User: The site includes a phenylalanine at the very end of the target chain, a ring beside a free carboxylate. The target is GatD, a subunit of lipid II isoglutaminyl synthase from Actinomycetota, and the design is a 91-residue minibinder.

Target: MKVVVGHLYPDYLNIYADRGNIAVLERRAAWRGIEFDYRTITVGDPLRPGDHDLLYVGGGQDREQALIAPDLAARGGAVREAAEAGAVVLAVCGGYQLLGRFYRDRAGVELPGVGLFDHHTIAGERRMIGDVLLECELEPGRPRTLAGFENHAGRTVLGPGVAPLGRVVAGFGNDGESGYEGCRRGRAIGTYLHGPLLPRNPWFADWLLAQAVAHRTGAEPPELERLPDDFESEAHRVAAERAKSRGGRF

Starting binder: MKTISEIADEVVELMKEYFPAELEELRKRFSSLRAFLADNDDGDDEEDADYAFIHIQALISQVIEYHFDDLDEDEIKEIYKEVEELLEEED

The two are predicted to dock like this:
């Protein structure tokens, strides 16, 4: 069994151990005998909608995001078409912002977005930074938690065309006001949670892999073989406890 | 003004303040990892070692983002290396 993973702009959007998300997906696939075909897509490379089972867009510094935003927006049709055909999308931090309608910085400069997610982002004056804990329900009847770290000045406002990823238990989330974080459209997920996200959320890594396999095979998502996740589960538990006890801040 | 080494020392101290439980679990894992790598030549074992370091880098990144937000990618990579070395040297 094989999944093809496209990492968009890895040389521009790769700050704060961002590649850890890819490493977790790759290793958890390998432990189950799933071939992980890792490919990069940067400025000037072709992006065809049918080529990938999962597209990953990470976070970067503001200057790097501004450099690639027009190129990503120009290929936005391919990204939207891939997602509509059932490819998984994971967009983190800066990537989350770039897949919305637009991002407007504090100077009033507007970066075009892909428009995959029905949201927009406006930079605020204060960074929202700290531990974050979400409650989410990607599988009906199975509520789960996501524990992570957020660091963003952007306030993301969801429109009616997209659902939030989860409810904020601790931290700020999309705008510090709505009580929600991230967004979901089918198999496409956007979130501010990073640092990286997947090492301490093994269930979510496995959900993403199962969806990518489902896209590859055209079948229902498989139940992946259970892994011995004692360390990863403890990392999650400790992060969640820290978020609740400190209100999501240092 | 601050050198990479000075920043790395500060990062270690802040990690101890904010992540004592995680560091305890990681310290156990790194002690076993060093002995394990010395005895093994399997490529799978090397990939497991790289996977283990992802968790330490996550904690380093949180401290850097909170306390040292003006660093570039190359400086951050150097800090990862120095902090990992400092933590491996501790009993």
């Amino acid at each position: 069994m094989k999944v093809v993973v496209g990492h968009l702009y890895p040389d521009y959007l790769n700050i704060y151990a961002d590649r850890g998300n890819i490493a977790v997906l790759e290793r958890r696939a390998a432990w189950r005998g799933i071939e992980f075909d890792y490919r990069t897509i940067t400025v000037g490379d072709p992006l065809r909608p049918g080529d990938h089972d999962l597209l990953y867009v990470g976070g970067g510094q503001d200057r790097e995001q501004a450099l690639i935003a027009p190129d990503l927006a120009a290929r936005g049709g391919a990204v939207r078409e891939a997602a509509e055909a059932g490819a998984v999308v994971l967009a983190v931090c800066g990537g989350y912002q770039l897949l919305g309608r637009f991002y407007r910085d504090r100077a009033g400069v507007e970066l075009p977005g892909v428009g995959l997610f029905d949201h927009h982002t406006i930079a605020g004056e204060r960074r929202m930074i700290g531990d974050v804990l979400l409650e989410c329900e990607l599988e009906p009847g199975r509520p789960r938690t996501l524990a992570g770290f957020e660091n963003h000045a952007g306030r993301t406002v969801l429109g009616p065309g997209v659902a939030p990823l989860g409810r904020v238990v601790a931290g700020f989330g999309n705008d510090g006001e709505s009580g929600y974080e991230g967004c979901r459209r089918g198999r496409a997920i956007g979130t501010y949670l990073h640092g990286p996200l997947l090492p301490r959320n093994p269930w979510f890594a496995d959900w993403l892999l199962a969806q990518a396999v489902a896209h590859r095979t055209g079948a229902e998502p498989p139940e992946l073989e259970r892994l011995p996740d004692d360390f990863e589960s403890e990392a999650h538990r400790v992060a969640a406890e820290r978020a609740k006890s400190r209100g999501g801040r240092f | 003004m601050k050198t990479i080494s000075e920043i790395a020392d500060e990062v270690v101290e802040l990690m101890k303040e904010y992540f004592p439980a995680e560091l305890e679990e990681l310290r156990k894992r790194f002690s076993s990892l060093r002995a394990f790598l010395a005895d093994n030549d399997d490529g799978d074992d090397e990939e497991d070692a790289d996977y283990a370091f992802i968790h330490i880098q996550a904690l380093i990144s949180q401290v850097i983002e909170y306390h040292f937000d003006d660093l570039d990618e190359d400086e951050i990579k150097e800090i990862y290396k120095e902090v990992e070395e400092l933590l491996e040297e501790e009993d």

How do they meet?

Reply: Every structure and outcome here is a computed prediction, with no binding measurements behind it. That phenylalanine, F250, touches binder Y18, F19 and Y66. The binder's third helix runs from target W31 past P199 to F149, its second meets target F231, and its fourth lies by target Y16.

User: What does Y18F/D48L/A58L/Y66Q do to the binder?

Reply: It brings a large predicted loss. In helix 3, Q66 keeps target F250 but gives up the tyrosine's packing on I129 and F149 and its backbone hydrogen bond. L48 trades a salt bridge with target R27 for contact with W31, L58 reaches target P196 and R200, and F18 stays on F250. The lost ring and salt bridge are both plausible causes.

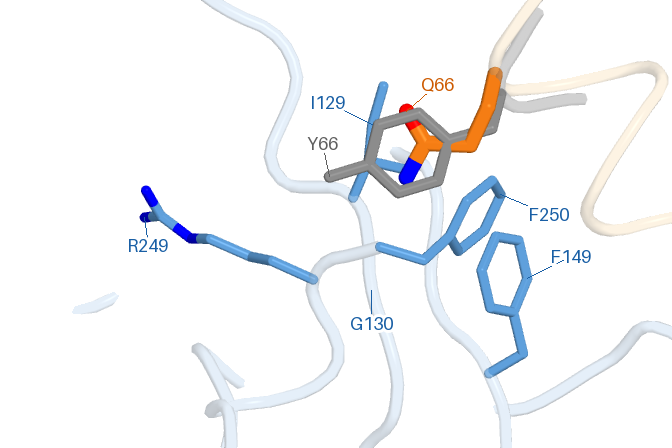
Y66Q near target I129, F149 and F250, with the old side chain gray, the new one orange and target residues blue. Each close-up shows one of several predicted models, with close polar atoms joined by dashes; the text goes by what most predictions agree on, which may be fewer bonds.

User: And Y18F/F19L/S61A/Y80Q?

Reply: This candidate ranks far worse, with no reliable placement on the target. Originally, binder Y18 and F19 touch target F250, S61 rests on target Y16, and Y80 hydrogen-bonds to target A17's backbone. Two rings and three hydroxyls disappear together, so the cause stays open.

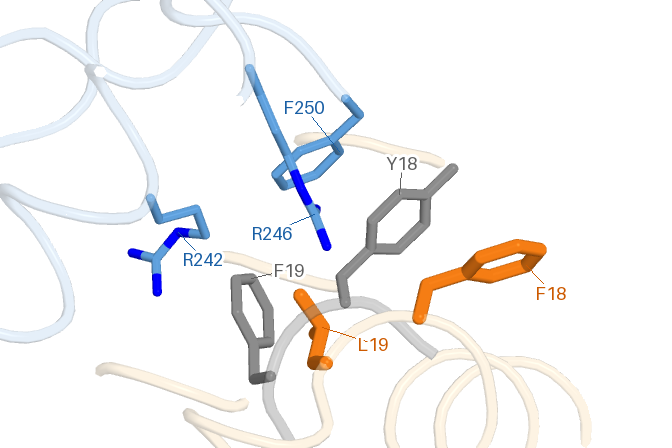
Y18F/F19L laid onto the earlier pose, near target R242, R246 and F250.

User: What about S61Y alone?

Reply: Predicted binding is sharply reduced. The helix 3 serine sits against target Y16, and the tyrosine version finds no dependable pose. There is probably too little room for a ring.

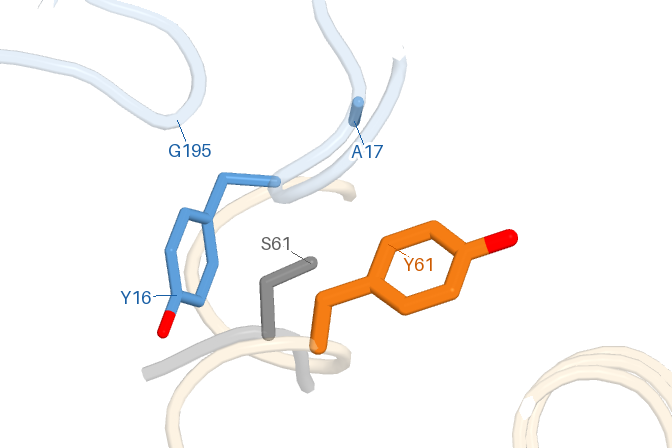
S61Y beside target Y16, A17 and G195.

User: How does E22V/R29E/Y66F/E73K fare?

Reply: It is far inferior by the score, and its position is uncertain. The changes remove binder E22's salt bridge to target R242 and the hydroxyl of Y66, and reverse the charges beside target F231 and N14. Any of these could matter.

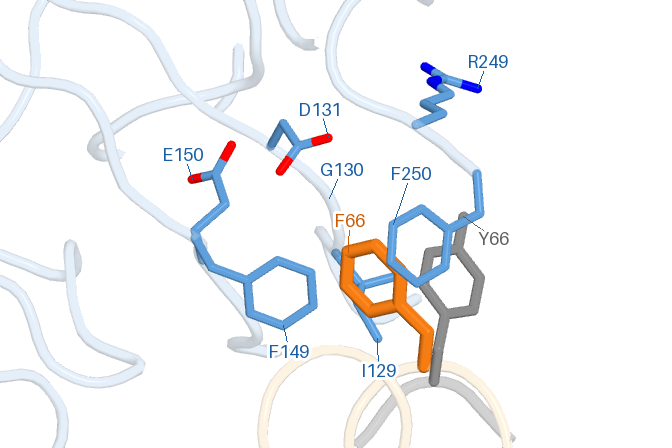
Y66F laid onto the earlier pose, near target I129, D131, F149 and F250.

User: And E46Q/D48E/E65D/I79V?

Reply: A large predicted loss follows, without a settled pose. Binder E46 and I79 have no steady contacts, whereas D48 pairs with target R27 and E65 hydrogen-bonds to target N151 and H194. Moving those two carboxylates may be the problem, though neither change is tested alone.

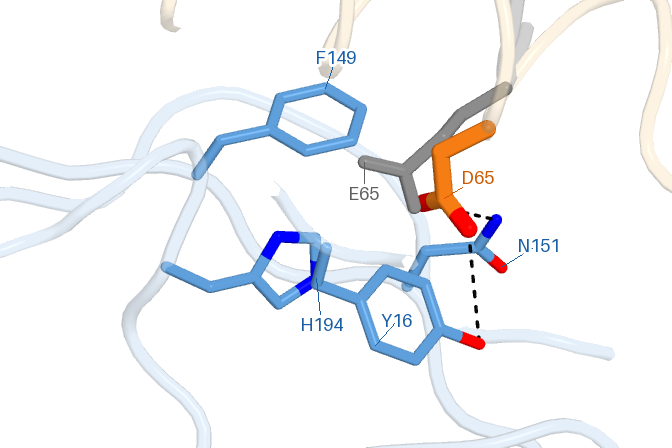
E65D among target Y16, F149, N151 and H194.

User: What happens with E65S?

Reply: Predicted binding is improved, making this the best design so far. Late in helix 3, the serine lets go of target H194 but keeps Y16 and F149, and bonds to N151 through both side chain and backbone. Binder S61 also gains hydrogen bonds to the backbone of target Y16 and G195. A small, neutral residue may let the helix settle closer, without the cost of burying a charge.

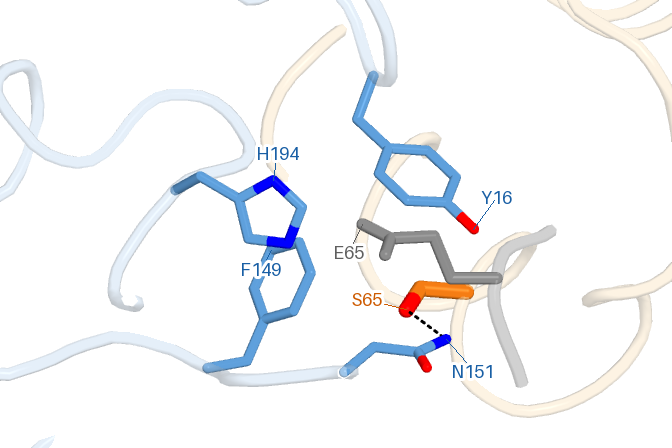
E65S among target Y16, F149, N151 and H194.

User: With S65 in place, what does D48A/I54M/H55M/D69Y do?

Reply: It ranks much worse. The helix 3 methionines find new neighbours, target V24 for M54 and R200 and A235 for M55, while loop residue Y69 reaches target R127 and I129. A48 makes no steady contact. Meanwhile, binder Y51 loses target R27 and its hydrogen bond to E232, suggesting that the new packing disturbs an existing fit.

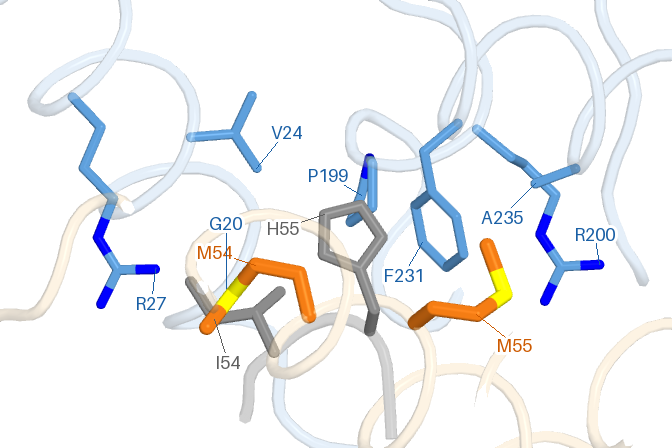
I54M/H55M near target V24, P199, R200, F231 and A235.

User: And Y66R?

Reply: Predicted binding is reduced. In the best design so far, this tyrosine lies against target I129, G130, F149 and F250 and hydrogen-bonds to G130 and D131. Arginine forms a salt bridge with D131, but of that packing keeps only F250. Charge pairing apparently cannot replace a ring that fills the space.

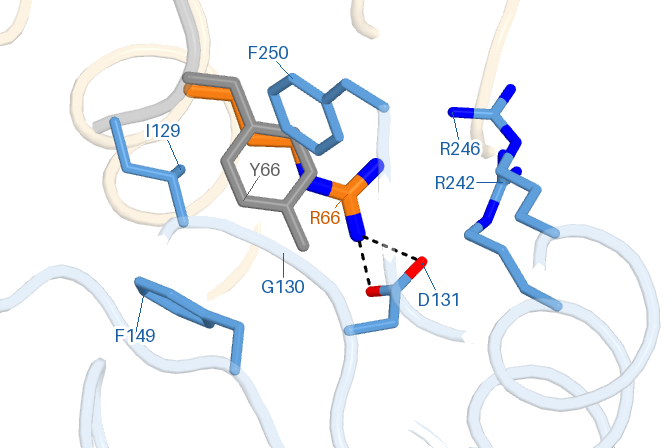
Y66R near target I129, G130, D131, F149 and F250.

User: What comes of F19L/L26V/A58M/E73K?

Reply: A predicted gain, and all four carry forward into the best design so far. M58 packs against target P196, P199 and R200, a patch alanine hardly reaches. In helix 4, K73 replaces an acid lying near target E64, likely easing repulsion, and hydrogen-bonds to target Q61 and the backbone of D11. L19 touches target R242 and F250, while V26 retains F231. No single change can claim the credit, and F19L and E73K also appear in earlier, lower-ranked candidates.

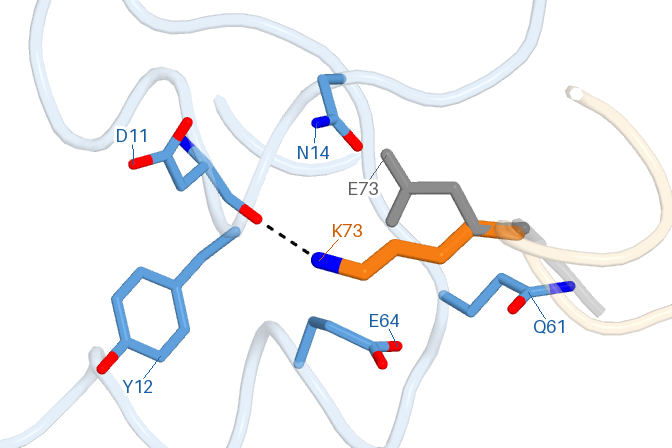
E73K near target D11, Q61 and E64.

User: How about D48Q/Y66Q/H67F/D72T?

Reply: By the score, it is far inferior. Q66 loses target F149, R249 and the tyrosine's hydrogen bonds. F67 still touches target F250 but cannot bond to its backbone as histidine does, and binder V63 loses F250 too. Positions 48 and 72 only graze the target either way, so a looser hold on the target's tail is a plausible explanation.

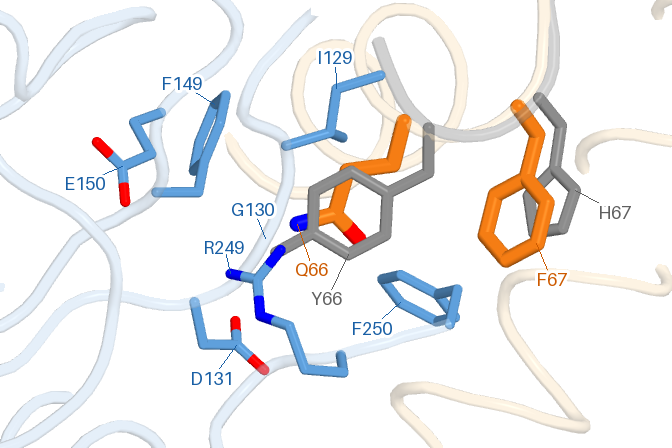
Y66Q/H67F near target D131, F149, R249 and F250.

User: What does L19E do?

Reply: Predicted binding drops steeply, and no convincing pose remains. This loop leucine lies against target R242 and F250. Glutamate could in principle pair with the arginine, but the spot seems to need nonpolar packing.

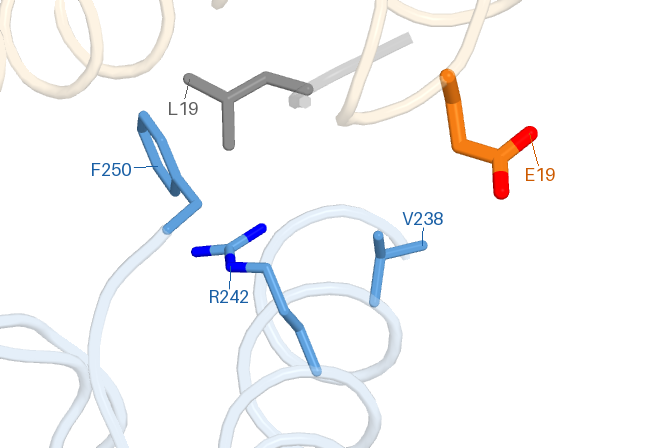
L19E laid onto the earlier pose, near target V238, R242 and F250.

User: And E47I?

Reply: The candidate ranks far worse and cannot be placed reliably. Binder E47, early in helix 3, bonds to target R27 through its backbone, which isoleucine could also do. That contact does not explain the result, though losing an acid near the arginine might.

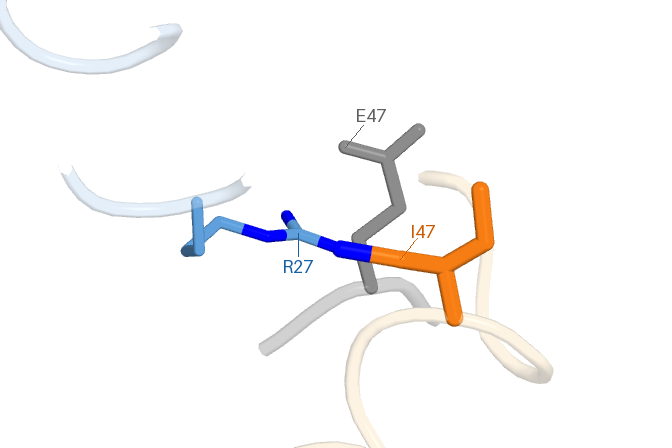
E47I beside target R27.

User: What about Q62Y?

Reply: The predicted loss is large, with no trustworthy pose. From helix 3, the glutamine hydrogen-bonds to target D131 and R200 while touching F149 and F250. Its amide can both donate and accept, and a bulky tyrosine probably cannot reproduce that bridge.

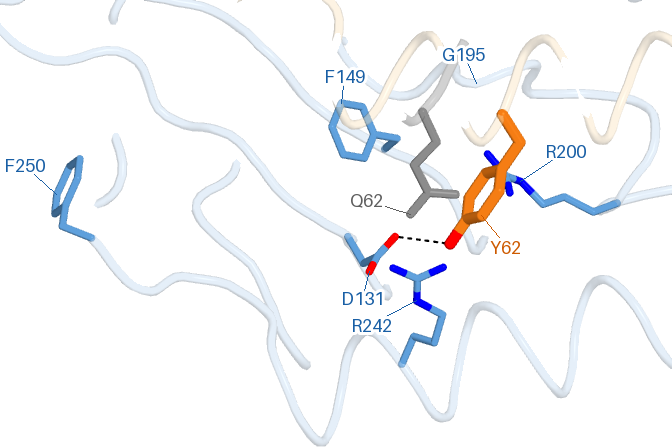
Q62Y among target D131, F149, R200 and F250.

User: How does L19Y/Y51F/I54V/Y66L compare?

Reply: It ranks much worse. Y19 loses target F250, F51 lacks the hydroxyl that bonds to target E232, and V54 exchanges target A23 for G20. L66 keeps only target F149 and F250, with no hydrogen bonds. Binder Q62 and V63 also lose F250, so the damage looks widespread.

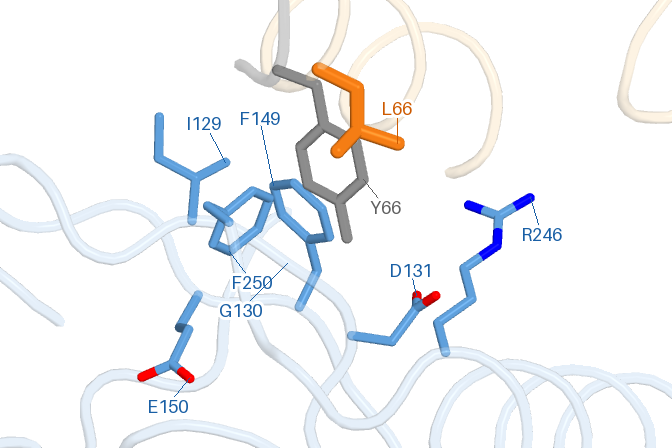
Y66L near target I129, D131, F149 and F250.

User: And Q57S?

Reply: Predicted binding is greatly reduced, and the pose becomes uncertain. This helix 3 glutamine only brushes target A17 and G195, so its contacts offer no clear explanation.

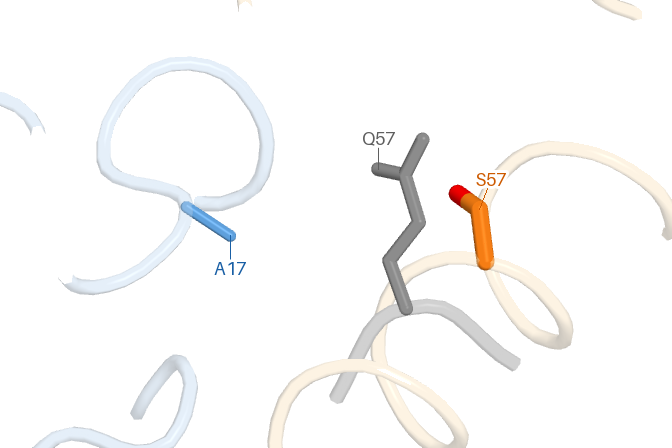
Q57S near target A17.

User: What happens with M58D?

Reply: It is far inferior by the score, with no secure placement. Methionine covers target P196, P199 and R200. A short, charged aspartate likely suits the proline rings poorly, even with an arginine nearby.

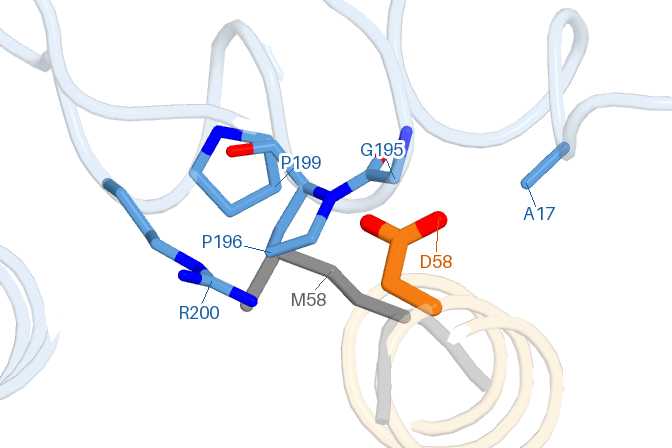
M58D near target P196, P199 and R200.

User: And I76Y?

Reply: This gives a large predicted loss and no clear pose. The helix 4 isoleucine nestles against target I15 and Y16, where a longer, rigid ring may not fit.

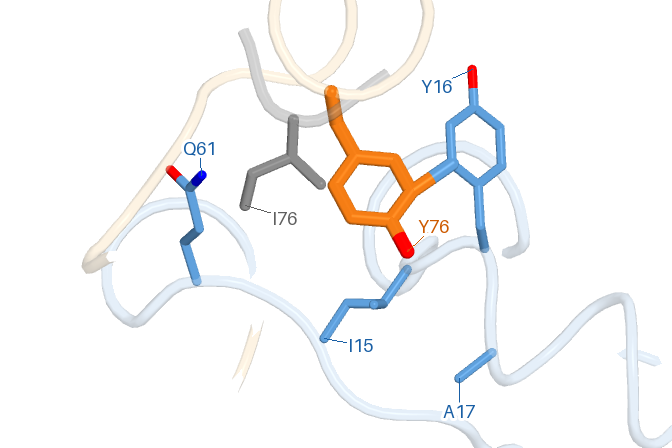
I76Y near target I15, Y16, A17 and Q61.

User: Which design is best overall, and what does this target want?

Reply: The best carries F19L/L26V/A58M/E65S/E73K. It ranks far better than the start, and its interface is predicted with confidence.

Final binder: MKTISEIADEVVELMKEYLPAELEEVRKRFSSLRAFLADNDDGDDEEDADYAFIHIQMLISQVISYHFDDLDKDEIKEIYKEVEELLEEED

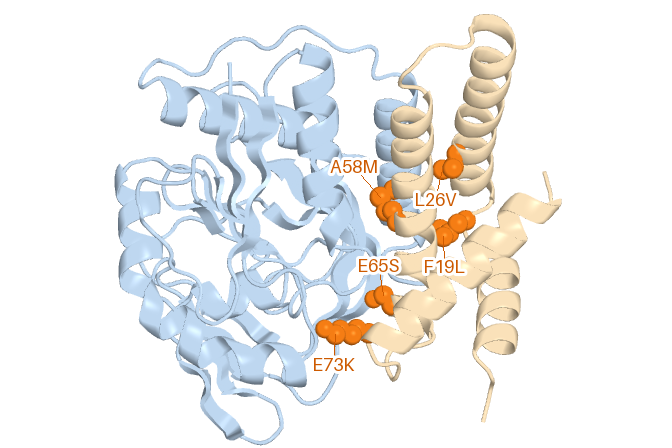
The final complex, with the target pale blue, the binder pale orange and side chains that differ from the start as orange spheres.

The predictions favor an interface carried mainly by binder helix 3. They prefer tyrosine at 66 to pack and hydrogen-bond around target I129, D131, F149 and F250, glutamine at 62 to bridge target D131 and R200, and small serines at 61 and 65 beside target Y16. Compact nonpolar side chains suit binder 19, against target F250, and 76, against target I15, while methionine suits 58, over the target's prolines.

With support only from combined changes, they also favor Y51 bonding to target E232, H67 holding the target's tail and K73 near target E64. E47 and Q57 are worth keeping, for less obvious reasons. The predictions argue against tyrosine at 61, 62 or 76, acids at 19 or 58, and trading Y66's ring for a salt bridge.